Researcher: How does the starting design, a 70-residue minibinder, sit on its target, the bacterial very short patch repair endonuclease?

Target: MADIFTKKKRSQIMASISGKETKQEIAVRSFLFSRGFRFRKNVETLPGKPDIVLPKYKAVIFVNGCFWHGHNCKKAARPTSNTEFWNTKISGNMERDSRVESELKQSGWKVFTVWNCELNNKQRFDDTINNLIANLNS

Starting design: MRIIEMLLINKRLGRIIKRLKKKGRKREAKRLSRISKRLIEITYKEAKRYMKRHNVSESAIERVFQLILF

Modeller: Its first helix lies against the target's F5, I13 and I17, and its second against N82, F85 and W86. The third runs from I13 across F67 and W68. I'll give binder residues by position and target residues by letter and number. All structures and outcomes here are predictions, and experiments might show something different.

Researcher: The first step mutates helix 3: V to T at position 64, L to F at position 67, and L to N at position 69. The old side chains touch the target's I13 and I17, I13 alone, and W86, respectively.

Modeller: It ranks lower than the start, with no reliable pose. Two mutations put polar groups against hydrophobic surface, a plausible cost.

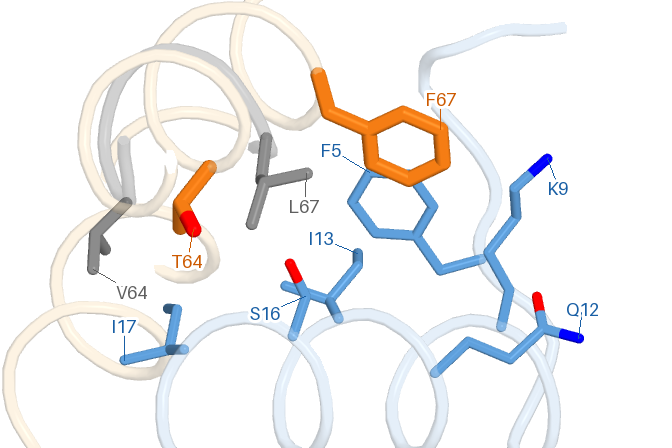
Mutations at positions 64 and 67 near I13 and I17, with old side chains gray, new ones orange and target residues blue. Throughout, dashed lines are the polar contacts of just the one model drawn; a bond that most other predictions lack is treated as absent in the text.

Researcher: Next come L to I at position 8, K to N at position 37, L to K at position 69, and F to D at position 70. The originals meet F5, N82, W86 and the F67/R78/P79 patch, respectively.

Modeller: This ranks higher and becomes the running best. The pose shifts, isoleucine keeps F5, asparagine hydrogen-bonds to N82, and lysine lies against F67, P79 and W86. Aspartate hydrogen-bonds to T80 and S81, which may suit that polar loop, though no mutation is isolated.

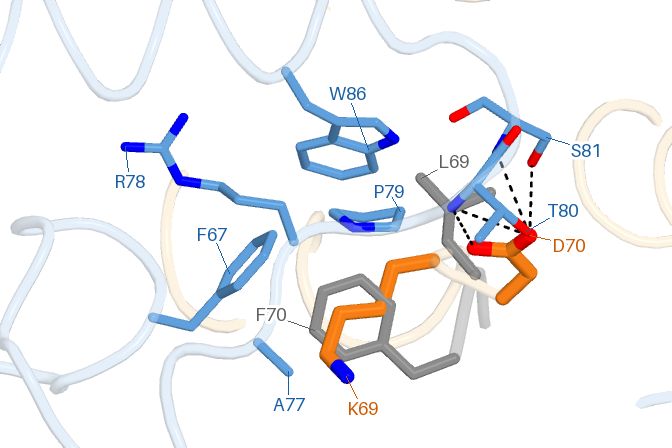
Mutations at positions 69 and 70 beside P79, T80, S81 and W86.

Researcher: What about A to L at position 60, Q to K at position 66, and K to L at position 69? Alanine grazes S16, glutamine rests on F67, and lysine has the contacts you just described.

Modeller: The design ranks lower and cannot be placed confidently. Without contacts, the cause is unclear.

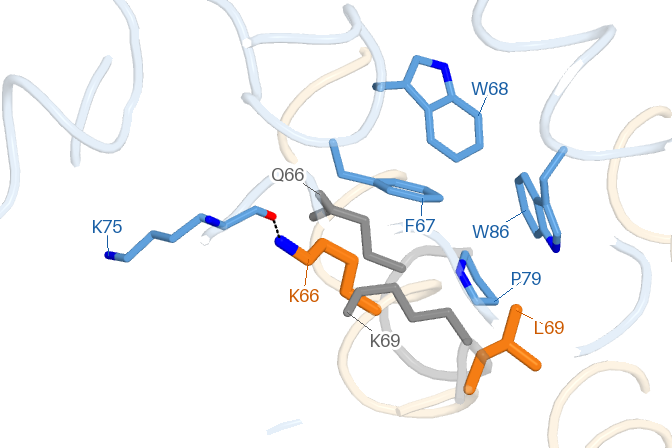
Mutations at positions 66 and 69 near F67, K75 and W86.

Researcher: Suppose we repeat A to L at position 60 and K to L at position 69, now with S to L at position 59, where serine has no steady contact.

Modeller: That ranks far higher, and all three carry into the running best. In a shifted pose, position 59 packs against T22, E25 and N116, position 60 against S16, K20 and E21, and position 69 against P79 and W86. The leucines at 59 and 60 probably fill space that small residues left open. The contrast with the previous step points to leucine at 59, keeping glutamine at 66, or both.

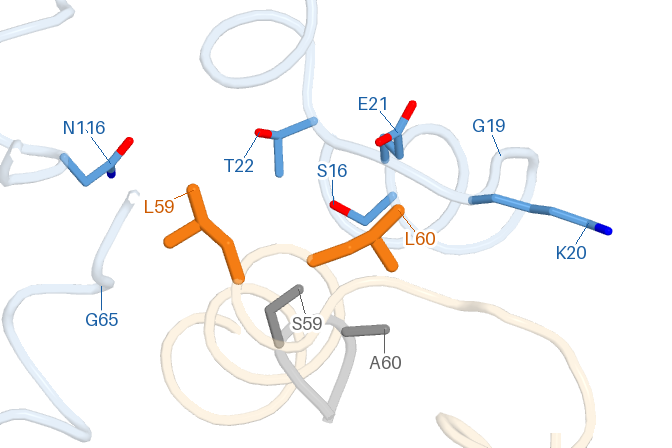
Mutations at positions 59 and 60 among S16, K20, T22 and N116.

Researcher: Then we have I to K at position 8, N to A at position 55, L to I at position 60, and L to F at position 67. Position 8 covers the target's M1, I4 and F5, 55 brushes K20, 60 meets S16, K20 and E21, and 67 meets K9, Q12 and I13.

Modeller: The result ranks far lower. Positions 60 and 67 still pack and 55 still brushes K20, but lysine trades hydrophobic contact for a place near R10, where like charges probably repel.

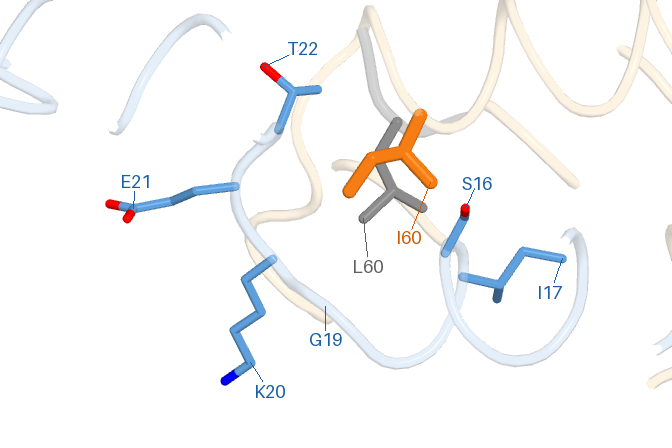
L to I at position 60 beside I17, K20 and E21.

Researcher: And K to I at position 18, L to M at position 60, and F to Y at position 65? Position 18 has no steady partner, 60 sits by K20, and 65 contacts W68 and W86.

Modeller: Far lower than the running best, with no dependable pose. Tyrosine's hydroxyl might fit poorly by the tryptophans, but that is conjecture.

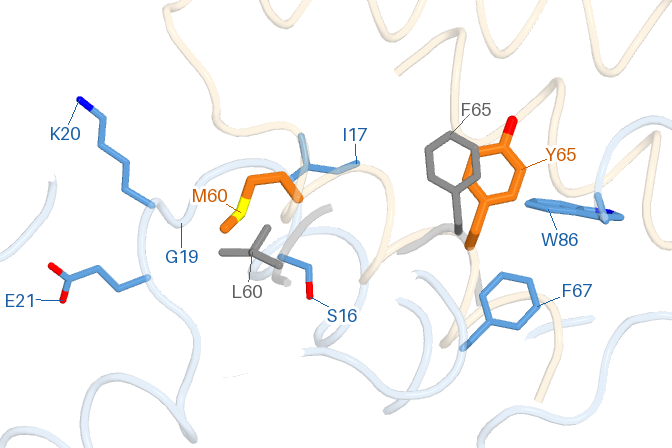
Mutations at positions 60 and 65 near K20, F67 and W86.

Researcher: Consider I to V at position 40, E to I at position 62, L to G at position 67, and I to W at position 68. Position 40 touches N82, F85 and W86, 62 hydrogen-bonds to the backbone of C66, F67 and W68, and 67 and 68 flank I13.

Modeller: It ranks far lower, and its placement is uncertain. Isoleucine's side chain cannot make glutamate's hydrogen bonds, and glycine tends to destabilize helices.

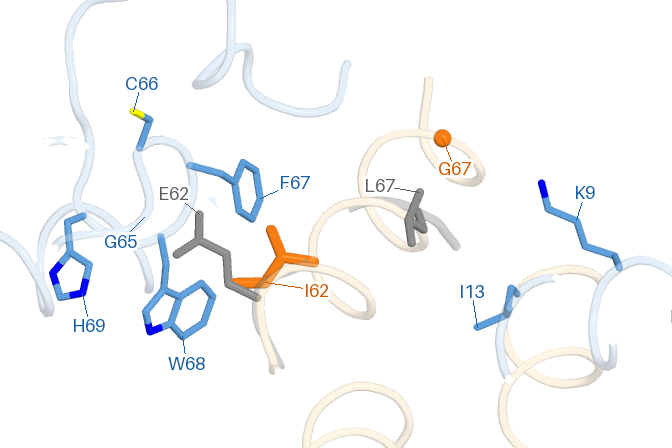
Mutations at positions 62 and 67 near I13, C66, F67 and W68.

Researcher: Another step has E to R at position 41, L to N at position 59, I to V at position 61, and E to Q at position 62. These currently meet F85, the T22 patch, W68 and the backbone around F67, respectively.

Modeller: The ranking falls far lower. Arginine keeps F85, but asparagine swaps its packing for a bond to V63's backbone, and valine loses W68. Glutamine touches W68 without the backbone bonds, suggesting they favor a carboxylate.

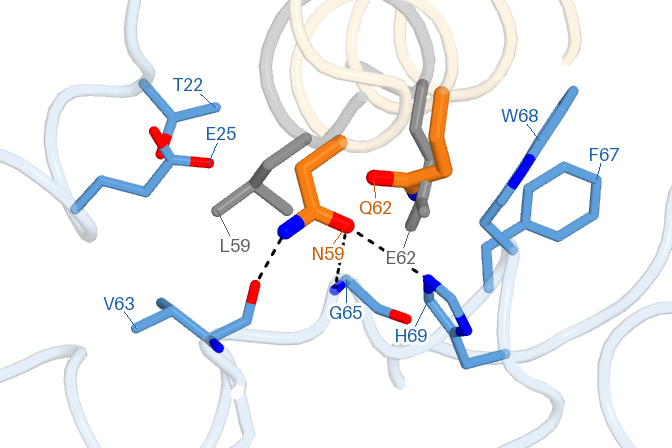
Mutations at positions 59 and 62 near T22, V63 and W68.

Researcher: How about I to L at position 8, V to L at position 56, and E to D at position 58? They contact the target's N-terminus, K20, and W68 and H69, in that order.

Modeller: Conservative as they are, the design ranks far lower. Position 8 keeps only F5, 56 merely grazes I17, and aspartate leaves W68 and H69 for a salt bridge with R96. Exact shape and reach seem to matter.

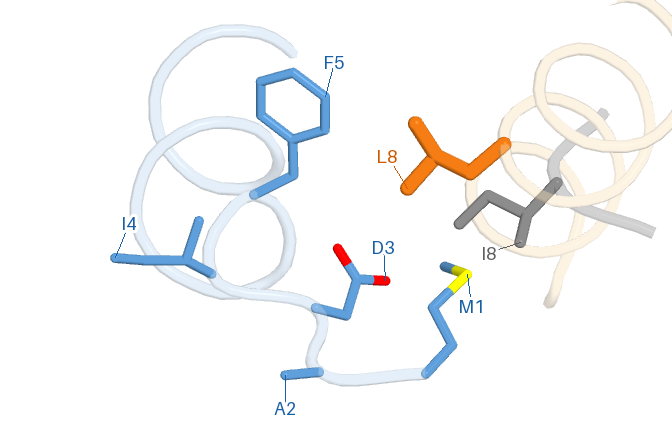
I to L at position 8 beside the target's M1, I4 and F5.

Researcher: Now take S to T at position 36, I to V at position 40, and I to N at position 68. Serine hydrogen-bonds to N82, position 40 sits by F85 and W86, and 68 covers F5 and I13.

Modeller: This ranks far lower. Threonine and valine keep their partners, while asparagine hardly reaches I13. That lost hydrophobic cover is the likeliest cost.

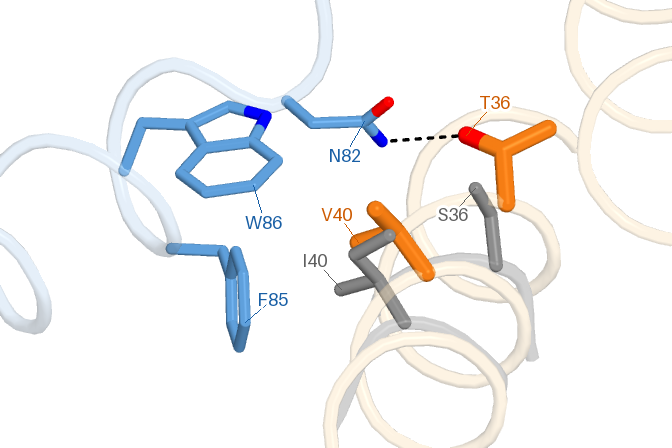
Mutations at positions 36 and 40 against N82, F85 and W86.

Researcher: What follows from L to S at position 59, L to N at position 60, I to H at position 61, and Q to F at position 66? The leucines line the stretch around E21, isoleucine meets W68, and glutamine touches F67 and hydrogen-bonds to K75's backbone.

Modeller: A far lower rank, without a trustworthy pose. Making three neighboring hydrophobic residues polar probably removes too much packing.

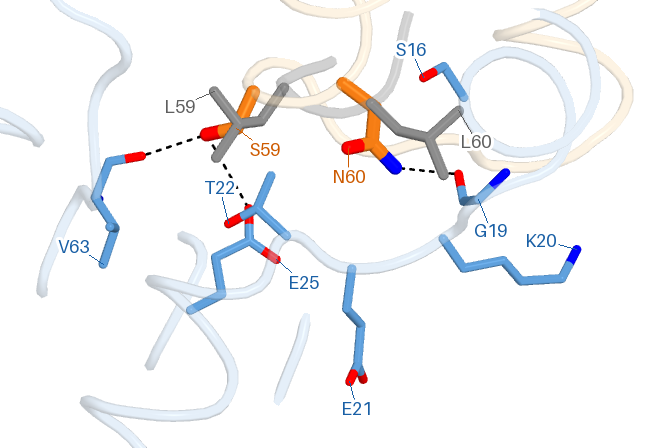
Mutations at positions 59 and 60 near K20, E21 and T22.

Researcher: Here are L to F at position 59, L to A at position 60, and D to N at position 70. The leucines pack by T22 and K20, while aspartate now only brushes K9.

Modeller: Together they rank far lower. Phenylalanine reaches T22, Q24 and V63 through G65, and asparagine meets P79, but alanine makes only glancing contacts. Added bulk at 59 apparently cannot make up for the gap at 60.

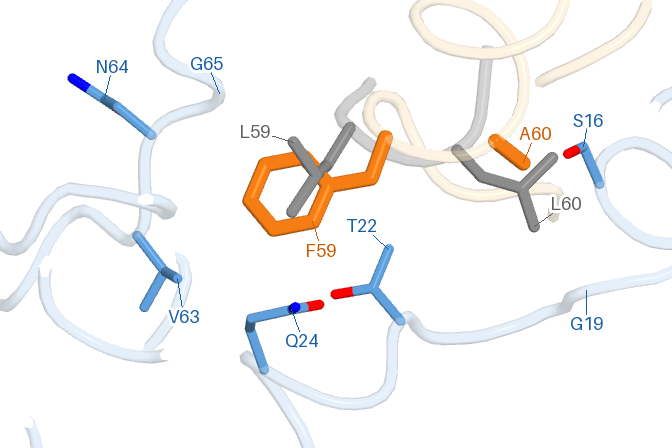
Mutations at positions 59 and 60 among S16, T22 and V63.

Researcher: Around the loop before helix 3, take H to E at position 54, N to K at position 55, and V to D at position 56. The first two graze K20, and valine packs against it.

Modeller: That design ranks far lower. The pose moves, with glutamate pairing with R96 and lysine with E25 and D51. Aspartate only skims I17 and G19, and helix 1 loses contacts, so the salt bridges may come at packing's expense.

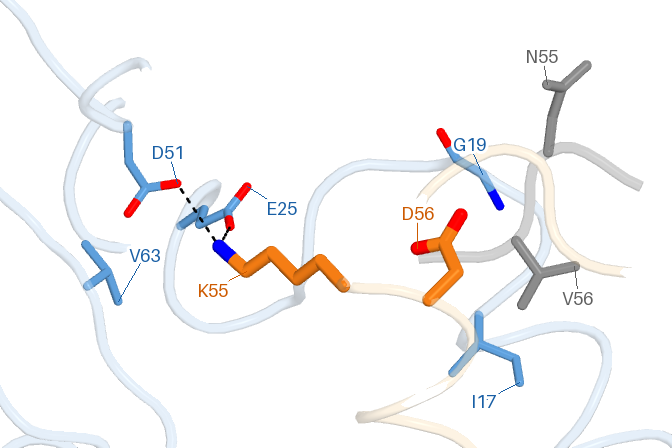
Mutations at positions 55 and 56 near G19, E25 and D51, with the old binder laid onto the new pose.

Researcher: And I to L at position 8, N to K at position 37, and L to A at position 60? The present residues cover the target's N-terminus, hydrogen-bond to N82, and pack by K20.

Modeller: Restoring those starting residues ranks far lower. Leucine loses the target's M1, lysine loses the N82 bond, and alanine scarcely touches S16 and T22. Positions 56 and 57 also lose contacts, hinting that leucine at 60 helps seat that loop.

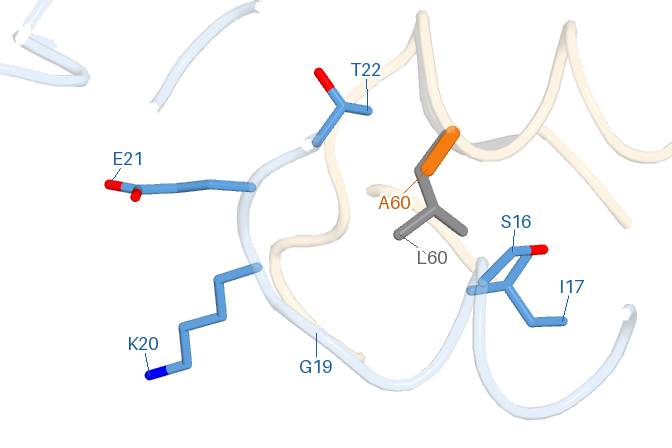
L to A at position 60 near S16, K20 and T22.

Researcher: Next are K to T at position 18, Y to W at position 44, E to I at position 62, and L to V at position 67. Position 18 is free, 44 spans W68, F85, W86 and K89, 62 bonds to the backbone around F67, and 67 lies by I13.

Modeller: It comes out far lower, in a shifted pose. Threonine stays free, tryptophan keeps only F85 and K89, isoleucine only W68, and valine moves to I17. Weaker anchoring around W68 may be responsible.

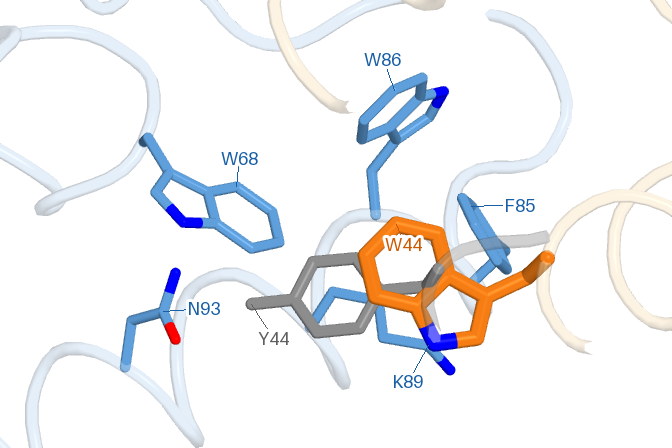
Y to W at position 44 beside W68, F85 and K89.

Researcher: What of I to L at position 8, E to K at position 41, V to I at position 56, and F to Y at position 65? Their partners are the target's N-terminus, F85, K20 and the two tryptophans, respectively.

Modeller: They rank far lower, with no convincing pose. Tyrosine at 65 again accompanies a loss, but is never tested alone.

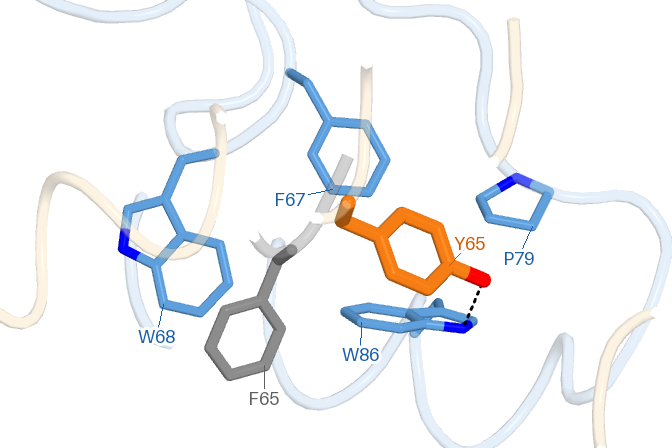
F to Y at position 65 near W68 and W86.

Researcher: Suppose Y to F at position 44, L to F at position 60, and D to E at position 70. Tyrosine sits on the aromatic patch, leucine by K20, and aspartate just reaches K9.

Modeller: The rank is far lower and the pose unresolved. A rigid ring might crowd the site at 60, though no contacts confirm it.

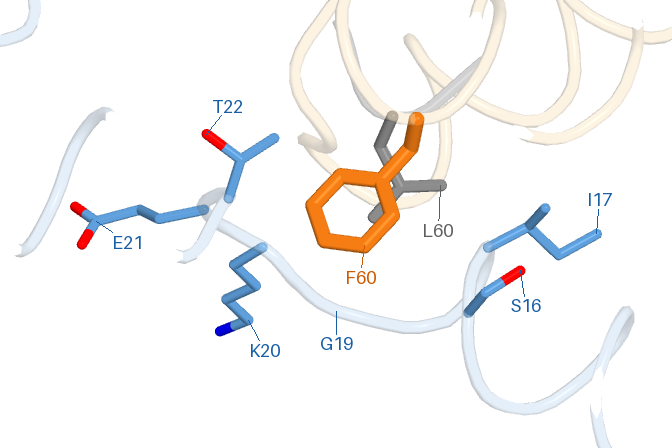
L to F at position 60 near S16, K20 and E21.

Researcher: Then E to Y at position 58, R to Q at position 63, and F to L at position 65? Glutamate hydrogen-bonds to H69, arginine to Q24, and phenylalanine contacts both tryptophans.

Modeller: This too ranks far lower, with no clear placement. Those hydrogen bonds and the aromatic packing may all suffer.

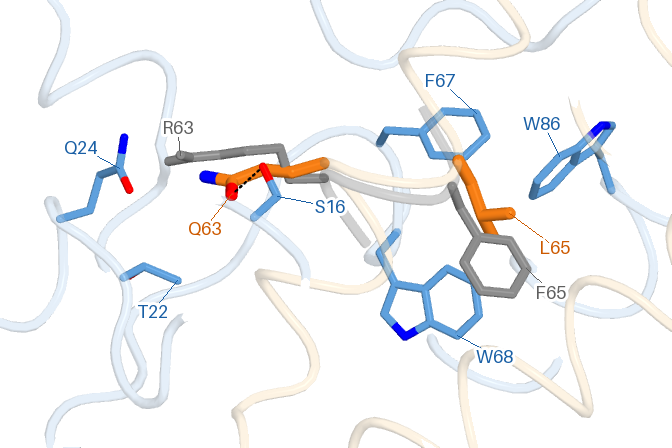
Mutations at positions 63 and 65 near Q24, W68 and W86.

Researcher: Take R to D at position 12, E to I at position 62, F to A at position 65, and Q to V at position 66. Arginine brushes the target's A2 and I4, while the others engage F67, W68, W86 and nearby backbone.

Modeller: It ranks far lower and finds no credible pose. Removing a ring and two hydrogen-bonding side chains probably strips the interface's center.

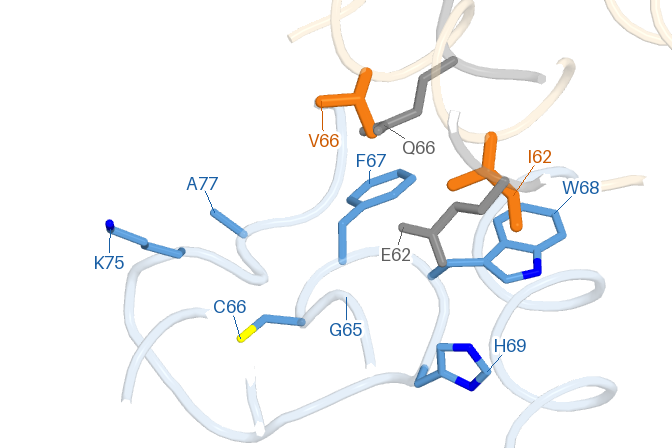
Mutations at positions 62 and 66 near F67, W68 and K75.

Researcher: Which design is best overall, and what does this target want?

Modeller: The fourth step's design, which ranks far higher than the start and has a confidently predicted interface. It carries isoleucine at 8, asparagine at 37, leucines at 59 and 60, and aspartate at 70.

Final design: MRIIEMLIINKRLGRIIKRLKKKGRKREAKRLSRISNRLIEITYKEAKRYMKRHNVSELLIERVFQLILD

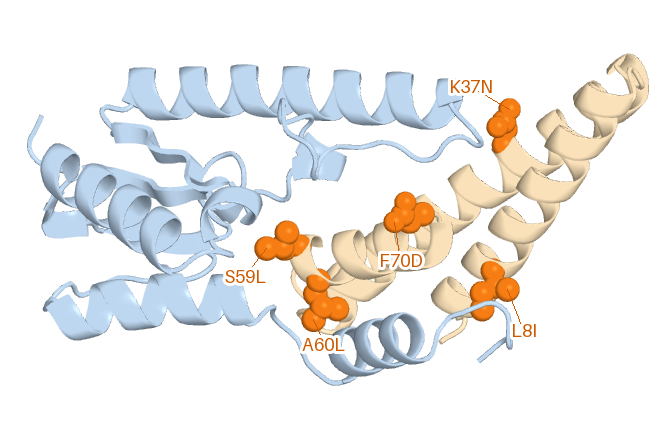
The final complex, with the target pale blue, the binder pale orange and side chains that differ from the start as orange spheres.

Modeller: Mutations always come in groups, so individual preferences are inferences. The predictions favor leucines at 59 and 60 and valine at 56 around the target's K20 to T22. They favor isoleucine at 40, tyrosine at 44 and phenylalanine at 65 on the patch formed by W68, F85 and W86, and aliphatic side chains at 8, 67 and 68 over F5 and I13.

Among polar contacts, they favor glutamate at 62 against the backbone of C66 to W68, glutamate at 58 for H69, glutamine at 66 for K75's backbone, and small hydrogen-bonding residues at 36 and 37 for N82. They argue against polar residues at 8, 59 and 68, reshaping leucine at 60, and trading close packing for salt bridges.